Q: Which surface of the hydrogenase maturation factor HypA, from Bacteroidota, does this nanobody cover?

The target: MHELSLAMNIVEIVREEADKIGRCAVKRIDLEIGGHSGVVMEALTFAMDEAIKGTPLAEAKINYHWVEAVAACQECCQEFKPTEFDHICPHCNSMQTYLIHGKELKVKSVELEEL

The starting nanobody: QVQLQESGGGLVQAGGSLRLSCAASGGTLSDYRMAWFRQAPGKAREFAAGIYRSGSSTDYEDSVKGRFTISRDNAKNTMYLQMNSLKPEDTAVYYCAAFPRRIIINLDTGEGDYYWGKGTQVTVSS

Computed backbone of the complex, before any changes:
Amino acid sequence: MHELSLAMNIVEIVREEADKIGRCAVKRIDLEIGGHSGVVMEALTFAMDEAIKGTPLAEAKINYHWVEAVAACQECCQEFKPTEFDHICPHCNSMQTYLIHGKELKVKSVELEEL
Amino acid sequence: QVQLQESGGGLVQAGGSLRLSCAASGGTLSDYRMAWFRQAPGKAREFAAGIYRSGSSTDYEDSVKGRFTISRDNAKNTMYLQMNSLKPEDTAVYYCAAFPRRIIINLDTGEGDYYWGKGTQVTVSS
């Protein structure tokens, strides 16, 4: 499962950060998920819940922060809200567009507490 | 912002002793768990000794246990590392660190609300 592999990578990143400090528990994990990242939120939520079992992260609260997709047109320079299938500028019909936001898939922050 | 400054490093012969100090400004060390880390040439930074806020609980890496003693004087806003029976393998840059009870790490910037000193060189000759 793609989301399970992603969840396991997130767990590794968080554990590495906690290990740098030592003698701490992970209390909160803040994830940033873009609307055009290709992630199915229900699948990621399930995968994260499974991935933290049996780890020091088992009691951590996981916050999922949604990032709305935004694109820009290279011809008219206007920003717009793209669909997953439509990359055409709605203002000038140019196909020369690109995402500014929406593909985020990362750990934004971690809260640690002294044991 | 807490700022940490180590002192007391230097060159010493094997079997000798050094006392490192870590003085803090811009904050009160009594609010922090403190630790000494060391980094030998070409190696990763590693934990050496730690001390909790009250000074009643300490912990040591196995290779220094019995030879190193960590202490703190919260009234002087200073932490110490007494290093006895020094060996050439103790040669490293020694860093002090201060950790609050609750740490938030921003992974976009790599910044967290914990602090490191600039380090002091300890060199033990055979």
């Amino acid at each position: 499962m793609h989301e399970l592999s992603l969840a396991m990578n997130i767990v590794e990143i968080v554990r590495e950060e906690a290990d740098k400090i030592g003698r701490c528990a992970v209390k909160r994990i803040d994830l940033e998920i873009g609307g055009h990242s290709g992630v199915v939120m229900e699948a990621l939520t399930f995968a994260m819940d499974e991935a933290i079992k049996g780890t020091p992260l088992a009691e951590a609260k996981i916050n999922y922060h949604w990032v709305e997709a935004v694109a820009a047109c290279q011809e008219c320079c206007q920003e717009f809200k793209p669909t997953e299938f439509d990359h055409i500028c709605p203002h000038c019909n140019s196909m020369q567009t690109y995402l500014i936001h929406g593909k985020e898939l990362k750990v934004k922050s971690v809260e640690l507490e002294e044991l | 912002q807490v700022q940490l400054q180590e002192s007391g490093g230097g060159l010493v012969q094997a079997g000798g002793s050094l006392r490192l100090s870590c003085a803090a400004s811009g904050g009160t060390l009594s609010d922090y768990r403190m630790a000494w880390f060391r980094q030998a040439p070409g190696k990763a930074r590693e934990f050496a000794a730690g001390i909790y806020r009250s000074g009643s609980s300490t912990d040591y890496e196995d290779s220094v246990k019995g030879r190193f003693t960590i202490s703190r004087d919260n009234a002087k806003n200073t932490m110490y590392l007494q290093m006895n029976s020094l060996k050439p393998e103790d040669t490293a840059v020694y860093y002090c660190a201060a950790f609050p009870r609750r740490i938030i790490i921003n992974l976009d910037t790599g910044e967290g609300d914990y602090y490191w000193g600039k380090g002091t060189q300890v060199t033990v000759s055979s």

A: It covers a strand near the target's C-terminus, a neighbouring helix and the loop after that helix. CDR3 pairs with the strand through backbone hydrogen bonds to target K108, V110, L112 and E114. Numbering is sequential along each chain, not an antibody scheme. All structures and binding effects here are computed, not measured.

Q: Binder L107, in CDR3, lies against target E17, V107, K108 and S109. Does the L107F variant hold on as well as before?

A: Yes, and it is predicted to hold even better. F107 keeps those contacts and the backbone bond to target K108, and adds target I13 and V110. The larger ring probably fills more of the space between helix and strand. This becomes the working design.

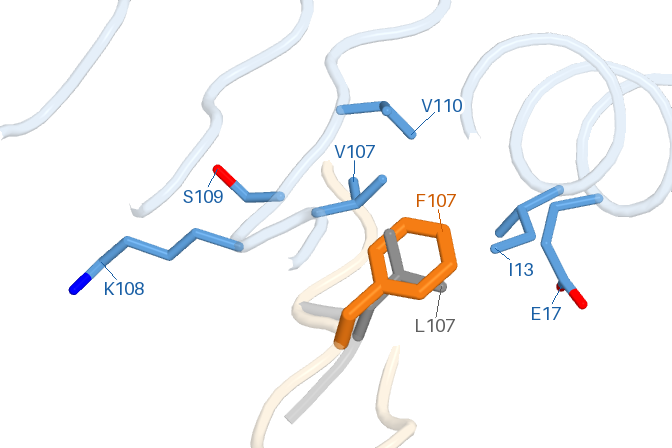
L107F, with the old side chain gray, the new one orange, and target I13, E17, V107, K108, S109 and V110 blue. In every panel, a dashed line is a polar contact in that particular model; the text follows the consensus of the predictions, so the two can differ.

Q: Binder I103, in CDR3, touches target I21 and pairs with the backbone of target L112. Would I103L hurt binding?

A: Yes, it's predicted to hurt badly. No reliable bound arrangement emerges, so there are no contacts to explain why such a modest replacement costs so much.

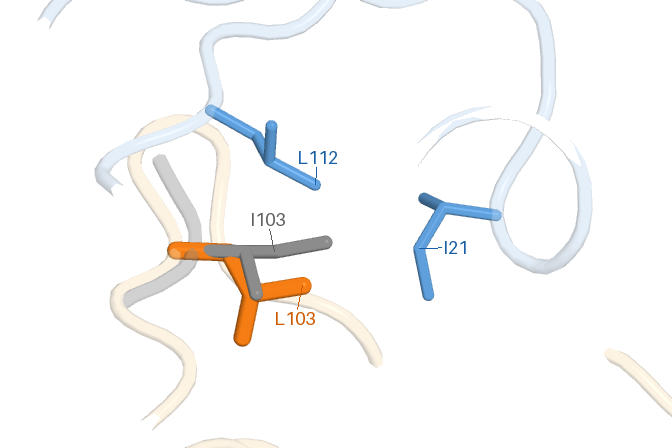
I103L beside target I21 and L112.

Q: Binder S54, in CDR2, has no lasting contact with the target. Does S54R gain affinity?

A: No, predicted affinity is about unchanged. Arginine finds no steady partner either, which may be why. The working design keeps serine.

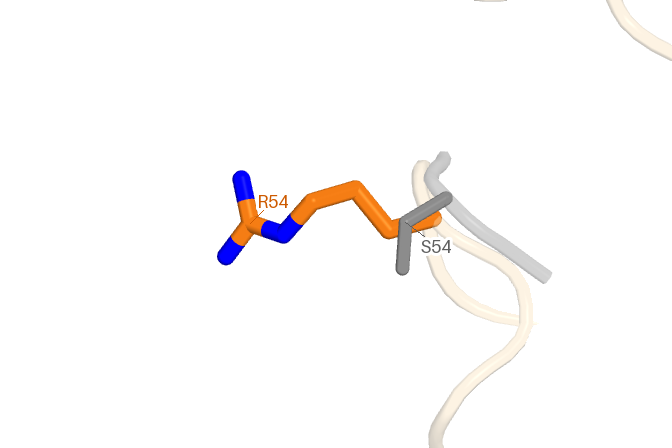
S54R, with no target residue near enough to show.

Q: Binder N106, in CDR3, only grazes target K108 and S109. Does N106I hold on as well?

A: No, its predicted hold is far weaker. Isoleucine grazes the same residues, while binder R102 stops resting against target E111. That hardly explains so large a loss; perhaps asparagine supports the loop's shape.

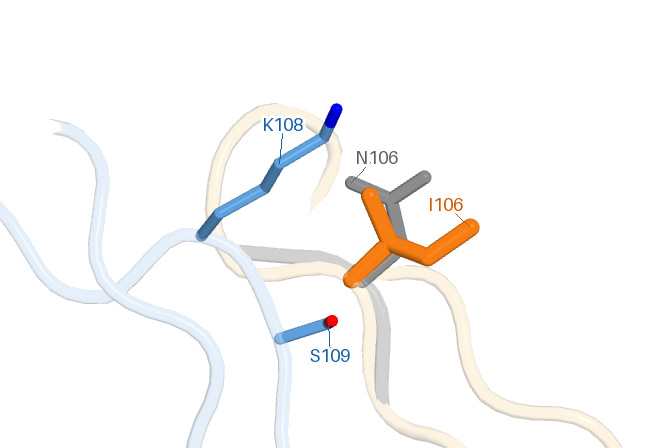
N106I beside target K108 and S109.

Q: Would I103V+N106D hurt, changing both the residue on target I21 and the one brushing target K108 and S109?

A: Yes, it's expected to hurt. Both positions keep their contacts, while binder R102 shifts its packing from target E111 to E113 and forms a salt bridge there. The contacts give no clear cause, and neither replacement can be blamed alone.

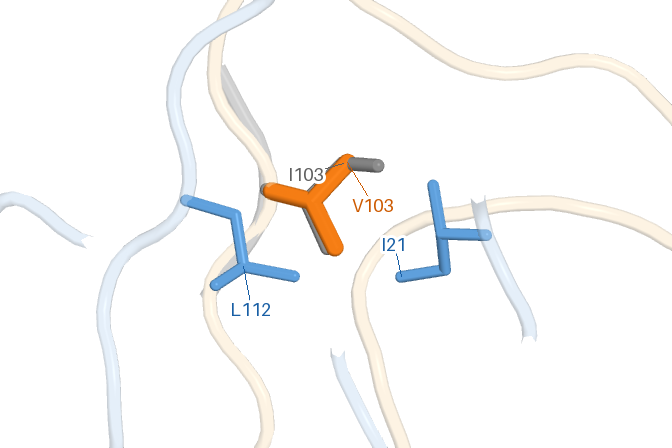
I103V beside target I21 and L112.

Q: Binder D31, in CDR1, has no regular partner on the target. Does D31S raise affinity?

A: No, computed affinity stays about level. Serine has no partner either, so the charge here seems to matter little. The replacement is not kept.

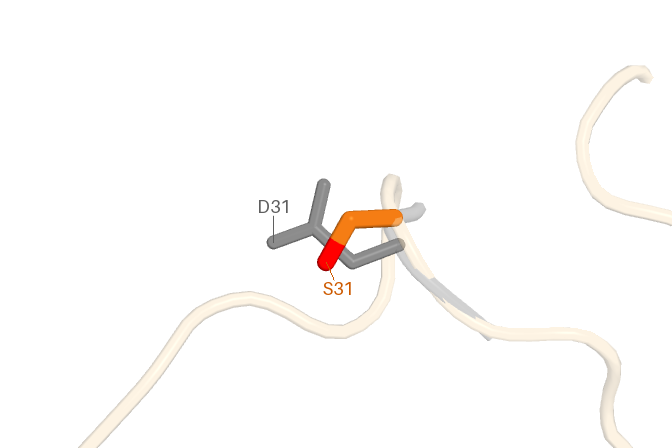
D31S, with no target residue close enough to draw.

Q: I103G+N106I removes the side chain on target I21 and replaces the asparagine near target K108 and S109. Does this variant hold on as well?

A: No, it is predicted to hold far less well, and it has no dependable placement on the target. N106I is very damaging alone, so glycine's own effect cannot be read from this pair.

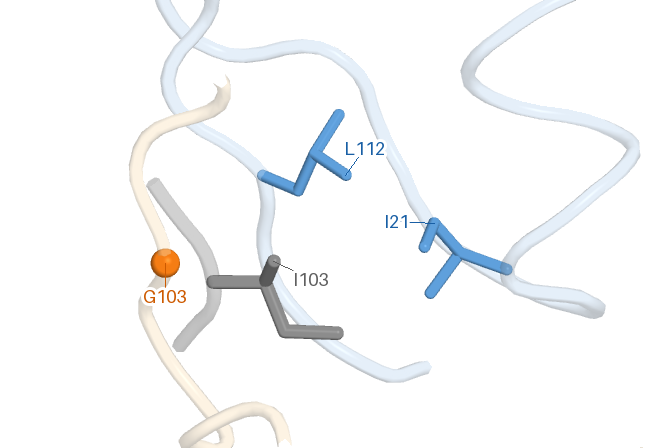
I103G beside target I21 and L112.

Q: Binder D108, in CDR3, forms a salt bridge with target K106. Would D108G hurt?

A: Yes, it's predicted to weaken binding. Glycine loses the bridge and only skims target K108, and binder R102 loses its packing against target E111. The missing charge pair is a likely cause, possibly along with a looser backbone.

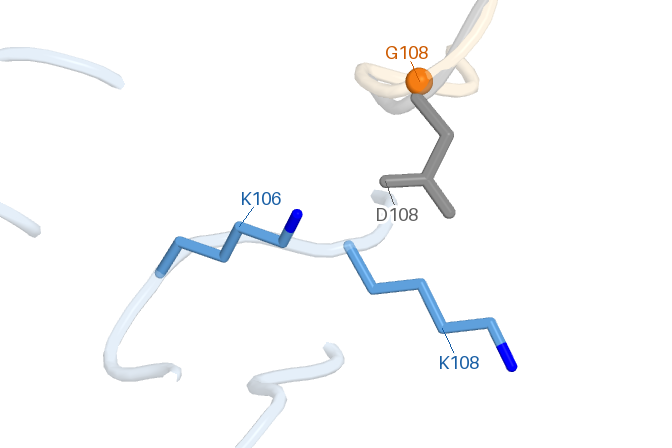
D108G beside target K106 and K108.

Q: Back at binder I103, with its contacts to target I21 and L112, does I103P improve affinity?

A: No, it reduces predicted affinity. Proline keeps a backbone bond to target L112 and leans on that residue instead of I21. Binder I105 reaches target E17, and binder R102 swaps its salt bridge from target E111 to E113. Proline's rigid ring may distort the paired strand.

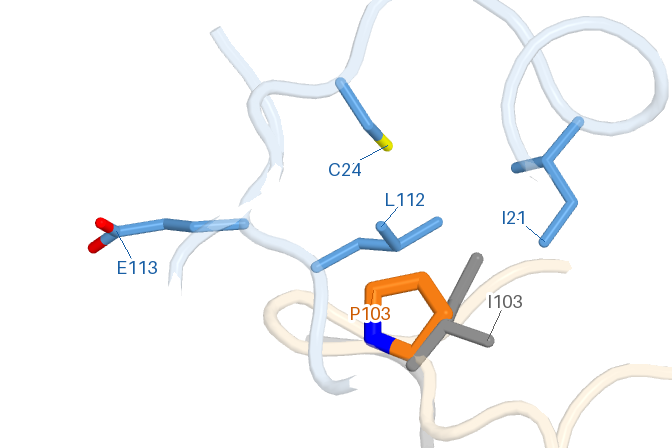
I103P among target I21, C24, L112 and E113.

Q: Binder R101, in CDR3, bonds backbone to backbone with target E114. Does R101S hold on as well?

A: No, the modelled hold is weaker. The backbone bond survives, so the contacts don't explain it. Arginine's positive charge may suit this acidic end of the target strand.

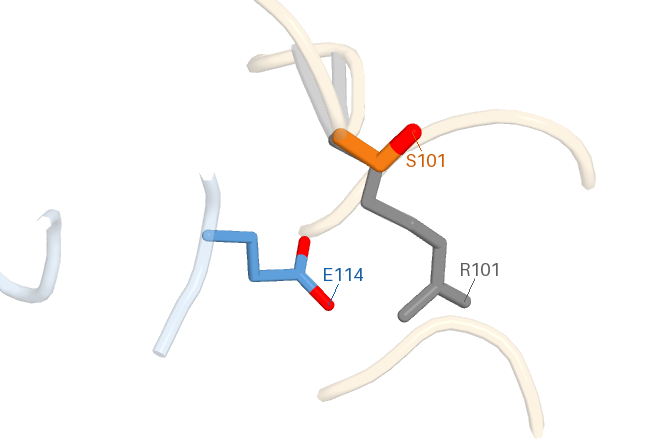
R101S beside target E114.

Q: Binder I104, in CDR3, rests on target E111. Would I104K hurt?

A: No, no real effect is predicted. Lysine also rests on target E111, with some contact changes at binder R33 and R102. Its long carbon chain probably stands in for isoleucine. The working design still carries only L107F.

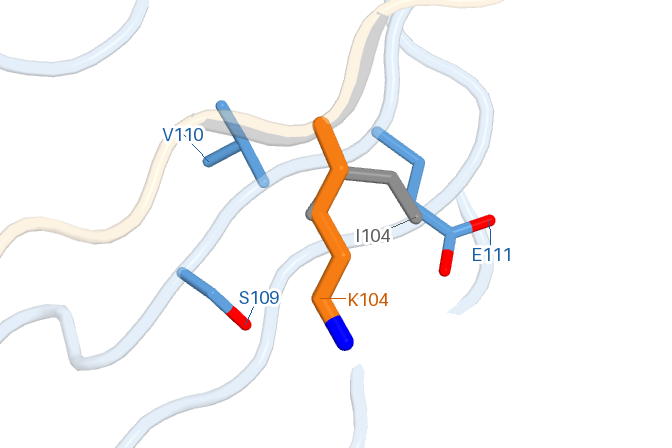
I104K beside target S109, V110 and E111.

Q: Binder R33, in CDR1, bonds to the backbone of target G22 and bridges to target E114, while binder I104 touches target E111. Does R33Y+I104V gain affinity?

A: No, predicted affinity falls sharply. Valine still touches target E111, but tyrosine only brushes target R23 and E114. Losing arginine's polar bonds is a plausible cause, though the pair doesn't isolate it.

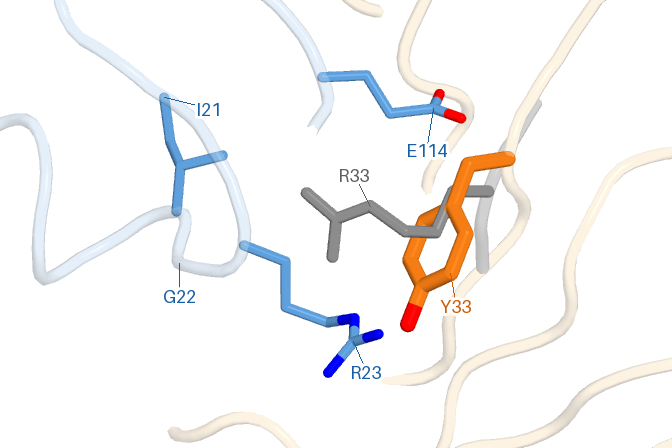
R33Y among target I21, G22, R23 and E114.

Q: Binder D59, in CDR2, bridges to target R23, and binder Y114, in CDR3, sits against target I21. Does D59E+Y114F hold on as well?

A: No, it is expected to hold less well. Glutamate keeps the bridge, but phenylalanine scarcely reaches target I21. Target E114 also loses its bridge to binder R33 and its contact with binder Y52. Together, these conservative replacements may nudge the binder out of position.

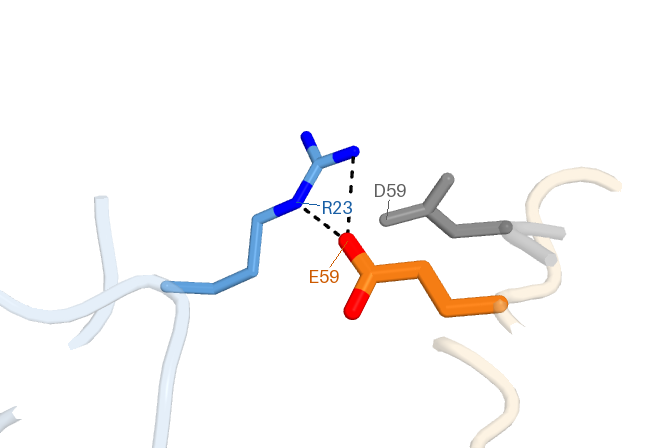
D59E beside target R23.

Q: Would S54R+I103G hurt, replacing the unengaged serine and the isoleucine that meets target I21 and L112?

A: No, the prediction is that it helps, and both replacements join the working design. R54 has no steady contact, and G103 keeps only the backbone bond to target L112. Binder R33 gains a bond to the backbone of target I21, framework F37 meets target K20, and binder R102 meets target E113 while leaving the like-charged target R28. Binder R33 and Y52 no longer press against target E114.

Glycine may let the binder settle differently against the helix. S54R alone changes little, but I103G never appears alone, so the credit belongs to the pair.

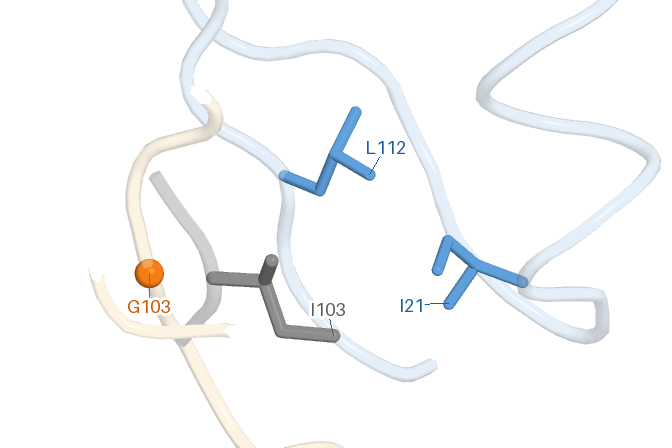
I103G with target I21 and L112.

Q: Binder N106 lightly touches target K108 and S109, and binder D113, also in CDR3, has no steady contact. Does N106I+D113E gain affinity?

A: No, computed affinity drops steeply, with no trustworthy bound arrangement. That fits the other N106I variants, though the share due to D113E is unknown.

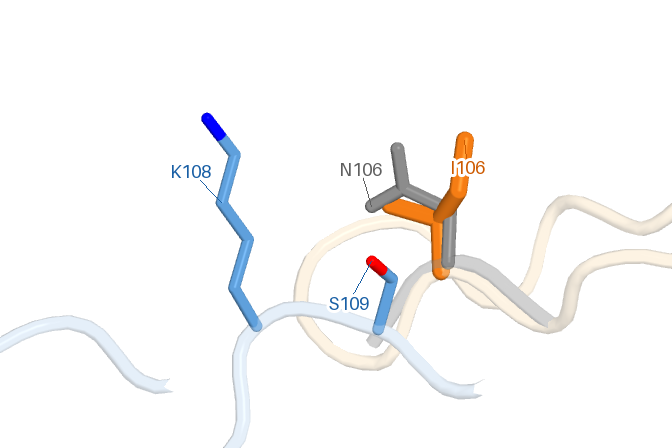
N106I with target K108 and S109.

Q: Binder S30, in CDR1, has no lasting contact, while binder F99, in CDR3, lies on target I21. Does S30F+F99D hold on as well?

A: No, its predicted hold is much weaker. The binder sits differently, and neither new residue engages the target. A charge probably suits the nonpolar target I21 poorly, but S30F may contribute too.

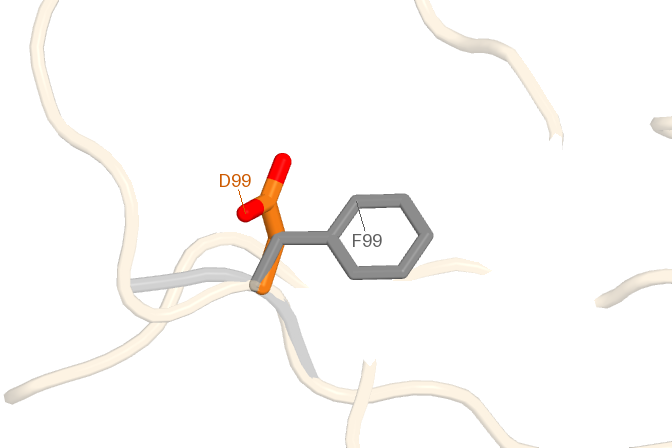
F99D, with the old binder laid onto the new pose and no target residue near enough to show.

Q: Which design comes out best overall?

A: The one carrying S54R+I103G+L107F, predicted to bind far better than the start, with a confidently modelled interface.

Its sequence: QVQLQESGGGLVQAGGSLRLSCAASGGTLSDYRMAWFRQAPGKAREFAAGIYRRGSSTDYEDSVKGRFTISRDNAKNTMYLQMNSLKPEDTAVYYCAAFPRRGIINFDTGEGDYYWGKGTQVTVSS

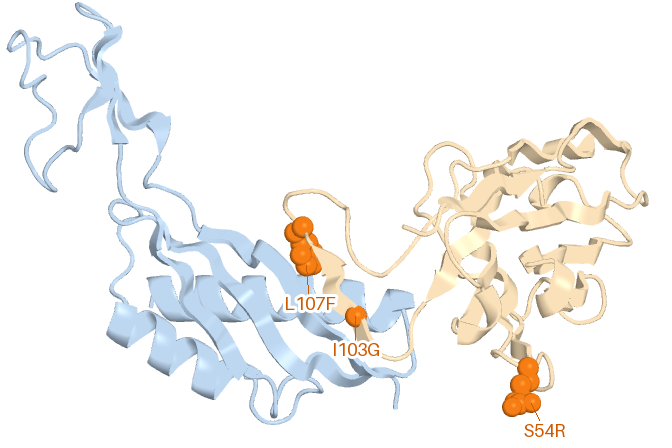
The whole final complex, with the target pale blue, the binder pale orange and the changed side chains as orange spheres.

Q: What does this target want from a binder?

A: The predictions favor a CDR3 that pairs with the target strand through the backbone at binder positions 101, 103, 105 and 107, with an aromatic ring at 107 reaching between strand and helix. Nonpolar contact also comes from binder I105 on target V110 and L112, and binder F99 and Y114 on target I21.

Around that core they favor complementary charges: binder R33, R53 and R101 facing target E114, binder R102 facing target E111 and E113, and binder D59 and D108 facing target R23 and K106, respectively.

At binder 103 they favor glycine, at least alongside R54, and disfavor leucine and proline. They also argue against isoleucine at 106, serine at 101 and glycine at 108 and, from paired replacements only, against tyrosine at 33 and aspartate at 99. Positions 31, 54 and 104 tolerate the single replacements tried.